Antibody Fv designs against 3-aminobutyryl-CoA ammonia lyase

An arginine on an exposed strand marked this site on the 3-aminobutyryl-CoA ammonia lyase of Candidatus Fermentithermobacillaceae, with glutamates nearby and a partly hydrophobic helix alongside. All structures and outcomes here came from a computational model, and remain plausible but untested predictions.

Target: MDVTYGGGIVAGGTVVKWFGDLATELCIRYDGDEGLLAAYDLMEFKQPVHAGDYLEFTGRITGVGNRSRRIEMECHKVIVPDPDRGPTAAKVLPEPVLVARASGTVVAPKPKA

Starting Fv: VH: QVQLVQSGSELKKPGASVKVSCKASEYNFTHYPMNWVKQAPGQGFEWMGWIKNSDGRPTYAQGFTGRFVFSLDTSVSTAYLQISSLKAEDTATYYCANEPILLMAYWGQGTTVTVSS VL: DVVMTQTPPSLPVNPGEPASISCRSSQSLYLSMSNDQLHWYLQKPGQSPQLLIYKAYNRKSGVPDRFSGSGSGTDFTLKISWVEAEDVGVYFCSQSLIPPDTFGGGTKLEIK

Computed backbone of the complex, before any changes:
Amino acid sequence: MDVTYGGGIVAGGTVVKWFGDLATELCIRYDGDEGLLAAYDLMEFKQPVHAGDYLEFTGRITGVGNRSRRIEMECHKVIVPDPDRGPTAAKVLPEPVLVARASGTVVAPKPKA
Amino acid sequence: QVQLVQSGSELKKPGASVKVSCKASEYNFTHYPMNWVKQAPGQGFEWMGWIKNSDGRPTYAQGFTGRFVFSLDTSVSTAYLQISSLKAEDTATYYCANEPILLMAYWGQGTTVTVSS
Amino acid sequence: DVVMTQTPPSLPVNPGEPASISCRSSQSLYLSMSNDQLHWYLQKPGQSPQLLIYKAYNRKSGVPDRFSGSGSGTDFTLKISWVEAEDVGVYFCSQSLIPPDTFGGGTKLEIK
């Protein structure tokens, strides 16, 4: 369940949860193991996210160490409601709008010899 | 819209060094990493790695961890690729690429480095 | 490293006809929150690459709707519903799921 604040704004903690899910999946696909998310170096909320916004997530592993994976992630708003045209109307933005980004480190399993 | 303008092509001898620049037109929107990509003549692309704007920390792909150095000067919205001890196999076109969704959506025009004795 | 295999390496096409380019990856590129991490680029003669399709299906702003992406997992296709003279160049697929990023060998599209 997503938490919203006044004005229909999606809580930042919800976006952080989605970044955590994304980071975990990236590590499963790379290592075959969830790893353990150890830290975020960066967590930025650039724009509010409102109920009804459609979001696009992008993430990648940007550094591979012996026991570590560095991960960069972004969340963009790509579709917004258009209530002036109707209650279910929406419009595709001409360009994605960055709403949040994160940099994190996952502790990876021991490498095989 | 982001534009990446690279420095001019260079003719070098083996053992020399080269420094390729890549200037971004809207640098304050480029909190994203700057990627570097190599395209040898008649060949495909090799991702060389990237440099993270927020801390200047480079990540190099395997095979590019020695003679290759990425750097960034945020005061002039410019990224640099320096290649030392040039070898004939370094002959290629080098591209910078930047991007708001962690993809290489915007590419510079390329800088051809030719290493010839 | 993820191997990206493109076919065909050369694709001569009459103007107005459809074209189809295949890209196969050595492992799945699926990412459940973000579509498949497969991207298509066009390098026109004498130019740098331009992004056409990202995350398998999404057209970059300004790309004509005659370009479309399909496929999932390990098998992907770029389709051009009708080829125009401006479409000539070398098409590349790439993946960004498993470092390092890797590219297909390219498909040179030519007008017959």

Numbering ran sequentially along each chain. Binder residues are marked heavy or light, and unmarked residues are the target's. Each round was compared with the template, the best design up to that point.

Round 1. The variant with heavy proline 100 to leucine and light leucine 31 to isoleucine was predicted to keep about the same affinity, and the template stayed. In CDR-L1, light Ile31 preserved the leucine's packing on helix residues Leu22, Glu25 and Leu26 and added Arg29, though light Lys55 stopped packing on Glu56. Heavy 100, in CDR-H3, only grazed the target with either side chain.

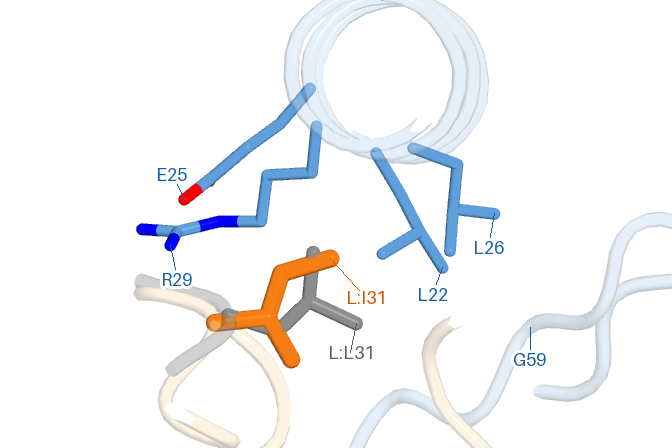
Light leucine 31 to isoleucine, old side chain in gray and new in orange, with target Leu22, Glu25, Leu26 and Arg29 in blue. Only one of the repeated predictions is pictured each time, with dashes for its possible hydrogen bonds; the text goes by what most predictions agree on, which may be fewer bonds.

Round 2. For light leucine 31 to lysine, tyrosine 54 to asparagine and isoleucine 98 to glutamate, the prediction was binding sharply down. The model could not place this variant reliably. Light Leu31 had rested on the helix leucines and light Ile98 on Tyr30, so charges probably suited these hydrophobic contacts poorly. Light Tyr54, in the framework, had been marginal.

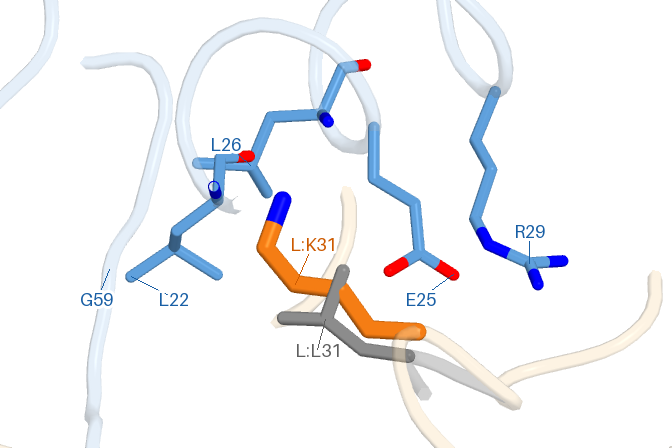
Light leucine 31 to lysine, laid onto the earlier pose, near Leu22, Glu25 and Leu26.

Round 3. Heavy proline 100 to asparagine was examined with light leucine 31 to isoleucine and serine 32 to glycine. Predicted binding was diminished. Light Ile31 packed as in round 1, which pointed to the other substitutions. Heavy Asn100 made no lasting contact, and light Gly32 kept the backbone hydrogen bond to Glu25 but lost the serine's side-chain bond.

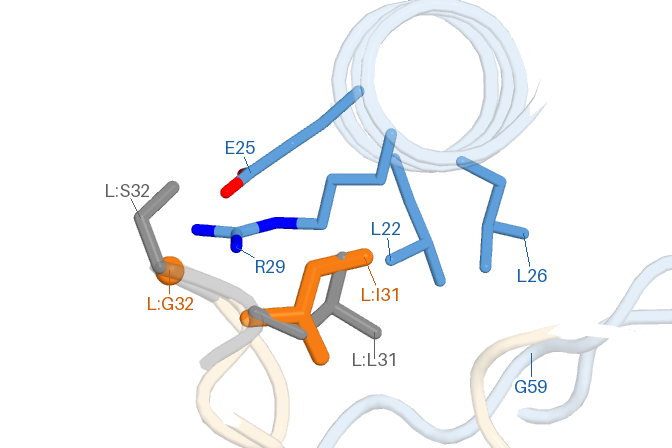
Light leucine 31 to isoleucine and serine 32 to glycine, near Leu22, Glu25, Leu26 and Arg29.

Round 4. With heavy isoleucine 101 to asparagine, heavy leucine 102 to valine and light proline 99 to glutamate, computed binding went down steeply. No dependable complex emerged. Heavy Leu102 had lain across two strands, Thr58 to Arg60 and Glu72 to Glu74, which a shorter valine may not have spanned. Light Pro99 had packed on Tyr30 and Ile61, an unlikely home for a charge, while heavy Ile101 had made little contact.

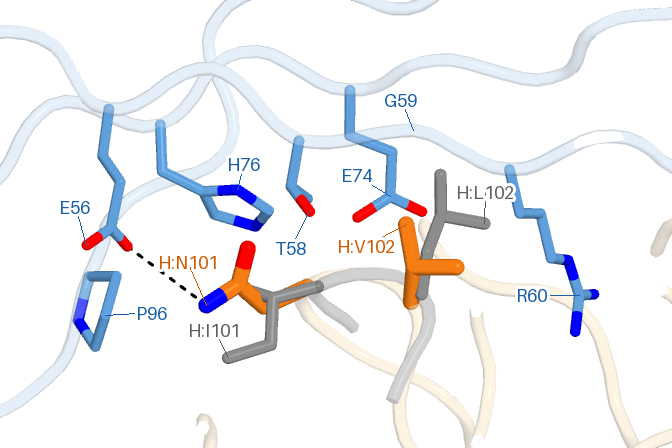
Heavy leucine 102 to valine and isoleucine 101 to asparagine, near Thr58, Arg60, Glu74 and His76.

Round 5. Heavy histidine 31 to tyrosine and light leucine 31 to asparagine made for a worse predicted binder. Heavy Tyr31, in CDR-H1, traded side-chain contacts with Arg101 for contacts with Lys46. Light Asn31 held Glu25 but left Leu22 and Leu26, suggesting that a small polar group covered the helix poorly. Light Ser34 also lost its bond to the Phe57 backbone.

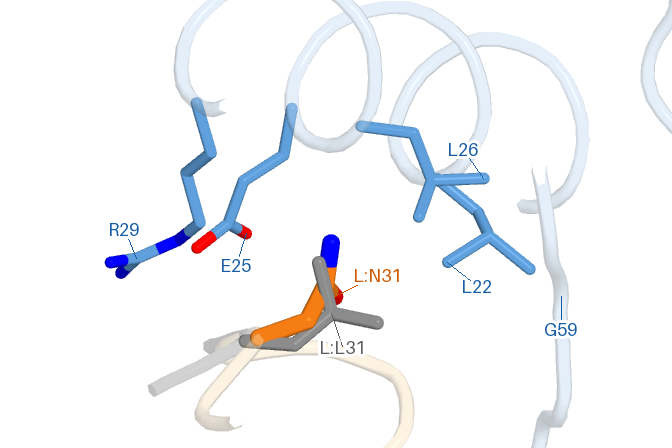
Light leucine 31 to asparagine, near Leu22, Glu25 and Leu26.

Round 6. Heavy leucine 102 to asparagine, heavy tyrosine 106 to histidine and light serine 32 to asparagine together gave a loss in modelled affinity. Heavy Asn102 hydrogen-bonded to Thr58 and the Gly59 backbone but gave up the Glu72 to Glu74 strand, and the new bonds apparently did not compensate. Light Asn32 bonded to Glu25 only by its backbone, light Lys55 lost its bonds to Phe57 and Thr58, and heavy 106 remained out of contact.

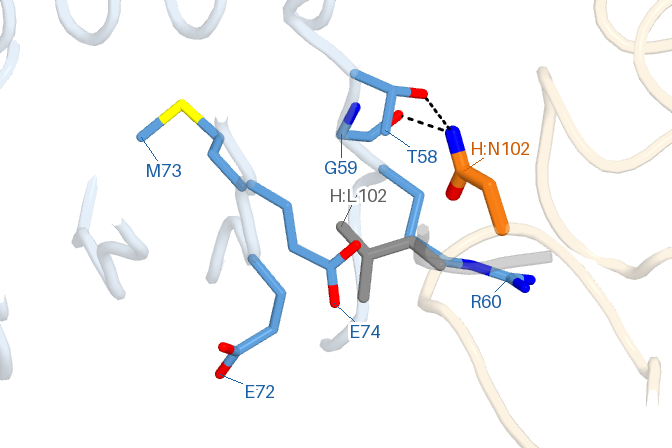
Heavy leucine 102 to asparagine, near Thr58, Gly59, Arg60 and Glu72 to Glu74.

Round 7. The variant with heavy leucine 102 to lysine and light tyrosine 54 to valine lost predicted affinity. Despite the nearby glutamates, heavy Lys102 formed no salt bridge and merely brushed Arg60 and Glu74, so the patch seemed to reward packing over charge. Light Val54 lost the tyrosine's faint contacts, and heavy Tyr32 came off Glu74.

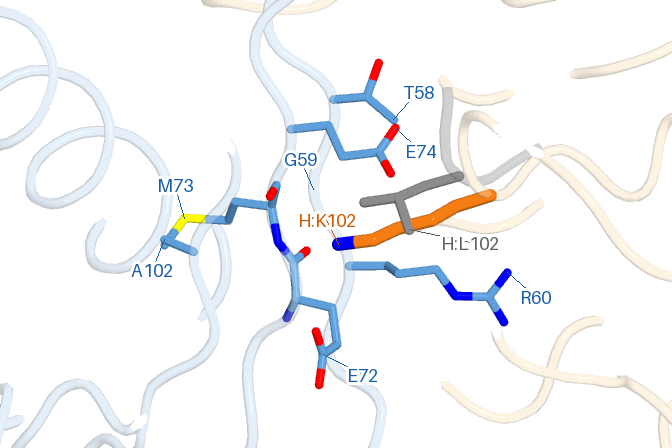
Heavy leucine 102 to lysine, near Arg60, Glu72 and Glu74.

Round 8. The call for heavy tyrosine 32 to aspartate, light leucine 31 to arginine and light aspartate 101 to asparagine was predicted binding far down. The variant's placement was uncertain. It put an acid where heavy Tyr32 had packed on Glu74, set a charge by the helix leucines, and removed light Asp101's salt bridge to Arg60. Any of these could have contributed.

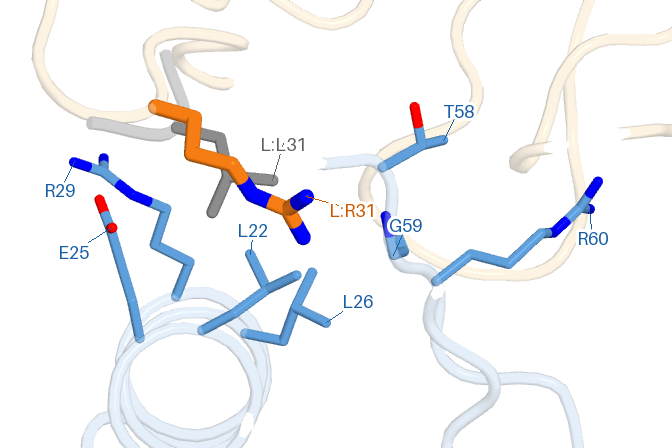
Light leucine 31 to arginine, laid onto the earlier pose, near Leu22, Glu25, Leu26 and Arg29.

Round 9. Heavy leucine 102 to glutamate was examined with light serine 34 to glycine and serine 61 to tyrosine. Expected binding was greatly diminished, and no trustworthy pose was found. Heavy Glu102 would have faced Glu72 and Glu74, probably with repulsion. The light serines had hydrogen-bonded to the Phe57 backbone and Glu95, respectively.

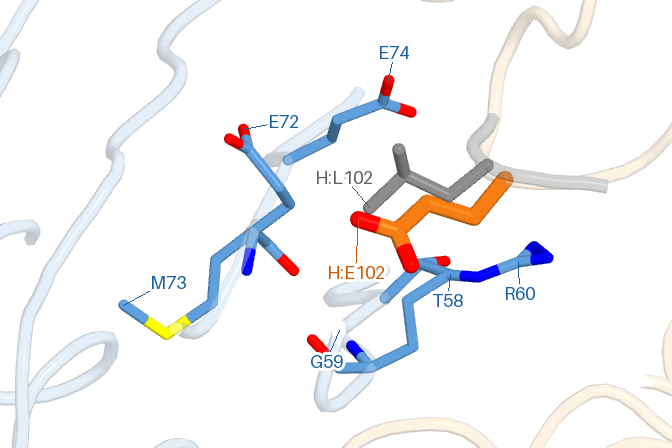
Heavy leucine 102 to glutamate, near Arg60, Glu72 and Glu74.

Round 10. With heavy arginine 57 to alanine, light tyrosine 30 to isoleucine and light leucine 97 to glycine, predicted binding fell a long way. The model settled on no clear arrangement. Removing heavy Arg57 should have eased repulsion from Arg70, but light Tyr30 and light Leu97 had both packed on Arg29, and losing that cover may have mattered more.

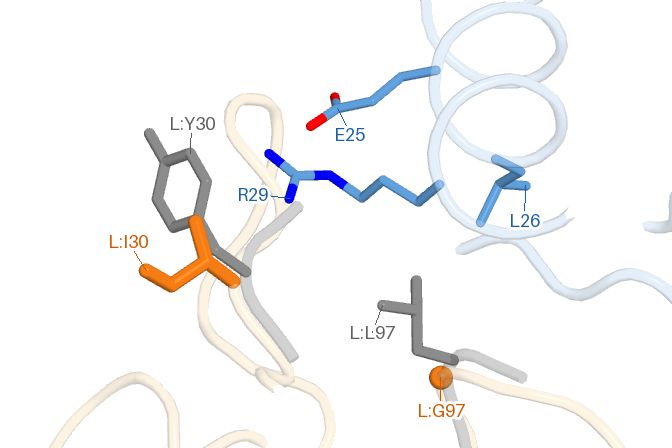
Light tyrosine 30 to isoleucine and leucine 97 to glycine, near Glu25, Leu26 and Arg29.

Round 11. Heavy histidine 31 to arginine, heavy tyrosine 32 to proline and light tyrosine 30 to phenylalanine made for an essentially unchanged binder in the model, and the starting design remained the template. The heavy positions let go of Arg101 and Glu74, suggesting those contacts were dispensable. Light Phe30 kept only its backbone bond to Arg29, while the heavy Leu102 backbone gained one to Arg60.

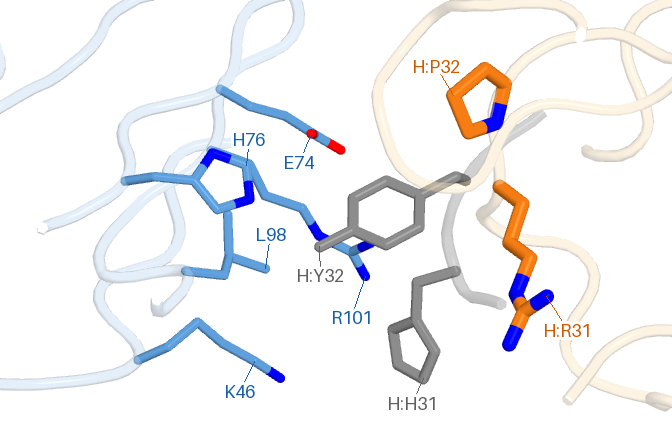
Heavy histidine 31 to arginine and tyrosine 32 to proline, near Glu74 and Arg101.

Round 12. Heavy isoleucine 101 to methionine, light asparagine 58 to lysine and light proline 99 to valine gave a gain in predicted affinity, and this variant became the template. Longer and more flexible than isoleucine, heavy Met101 packed on Glu56, His76 and Pro96, and its backbone bonded to Glu74. In CDR-L2, light Lys58 turned a faint contact with Glu56 into a salt bridge. In CDR-L3, light Val99 traded packing on Tyr30 and Ile61 for Thr62 and, like light Leu97, paired backbone to backbone with Ile61, plausibly helped by the amide hydrogen that proline lacks. No substitution could be credited alone.

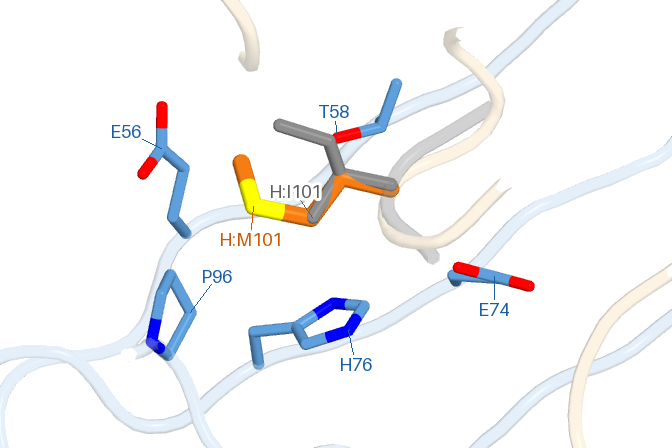
Heavy isoleucine 101 to methionine, near Glu56, Glu74, His76 and Pro96.

Round 13. The variant with heavy proline 33 to tyrosine and light serine 32 to arginine gained modelled affinity and became the template. Where the proline had made no stable contact, heavy Tyr33 packed on and hydrogen-bonded to Glu72, although heavy Lys52 lost its salt bridge there. Light Arg32 kept just the backbone bond to Glu25, as glycine and asparagine had, so the serine's hydroxyl appeared inessential. The contacts showed no clear benefit from the arginine.

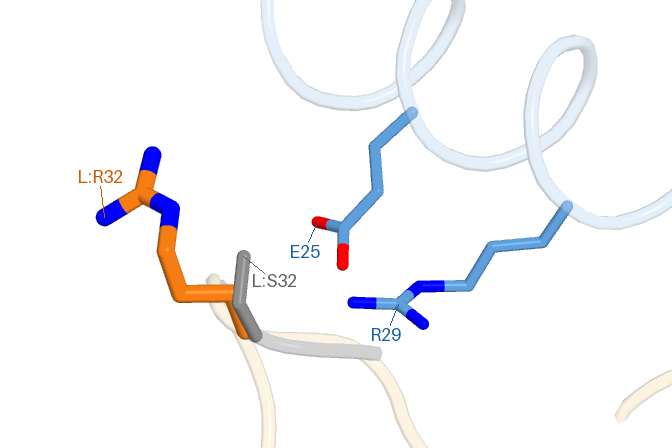
Light serine 32 to arginine, near Glu25 and Arg29.

Round 14. For heavy proline 100 to leucine, heavy leucine 102 to phenylalanine and light leucine 97 to phenylalanine, predicted binding was up, and all were carried forward. Heavy Phe102 covered both strands, adding Gly59 and Glu72 to the template's packing. Light Phe97 kept the Ile61 backbone bond and newly packed on Leu26, Arg29 and Tyr30. The broad rings probably filled these surfaces better, since heavy Leu100 stayed peripheral.

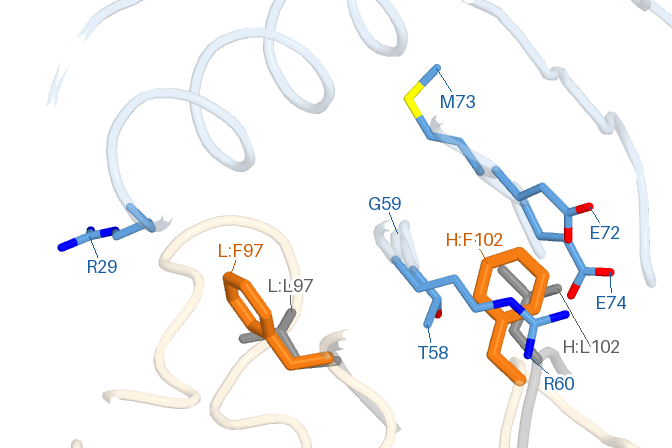
Heavy leucine 102 and light leucine 97, each to phenylalanine, near Arg29, Thr58 to Arg60 and Glu72 to Glu74.

The best design overall combined the substitutions of rounds 12, 13 and 14. It was predicted to bind far better than the start, with a confidently modelled interface.

Final Fv: VH: QVQLVQSGSELKKPGASVKVSCKASEYNFTHYYMNWVKQAPGQGFEWMGWIKNSDGRPTYAQGFTGRFVFSLDTSVSTAYLQISSLKAEDTATYYCANELMFLMAYWGQGTTVTVSS VL: DVVMTQTPPSLPVNPGEPASISCRSSQSLYLRMSNDQLHWYLQKPGQSPQLLIYKAYKRKSGVPDRFSGSGSGTDFTLKISWVEAEDVGVYFCSQSFIVPDTFGGGTKLEIK

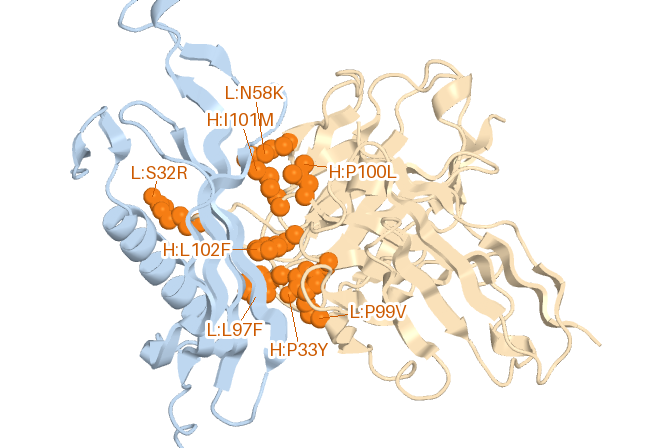
The final complex, with the target pale blue, the binder pale orange and side chains that differ from the start as orange spheres.

The predictions favored a large hydrophobic side chain at heavy 102, spanning the strands around Arg60, with methionine at heavy 101 and tyrosine at heavy 33 against Glu72. On the helix they favored hydrophobic residues at light 31, 33 and 98 and aromatic rings at light 30 and 97. Valine at light 99 allowed backbone pairing with Ile61. Charges suited places where they had partners, with lysines at light 55 and 58 meeting Glu56 and heavy Glu99 meeting Arg60. The substitutions to avoid, although always tested alongside others, were polar or charged residues at heavy 102 and light 31, acids at light 98 and 99, and smaller side chains at heavy 102 and light 97.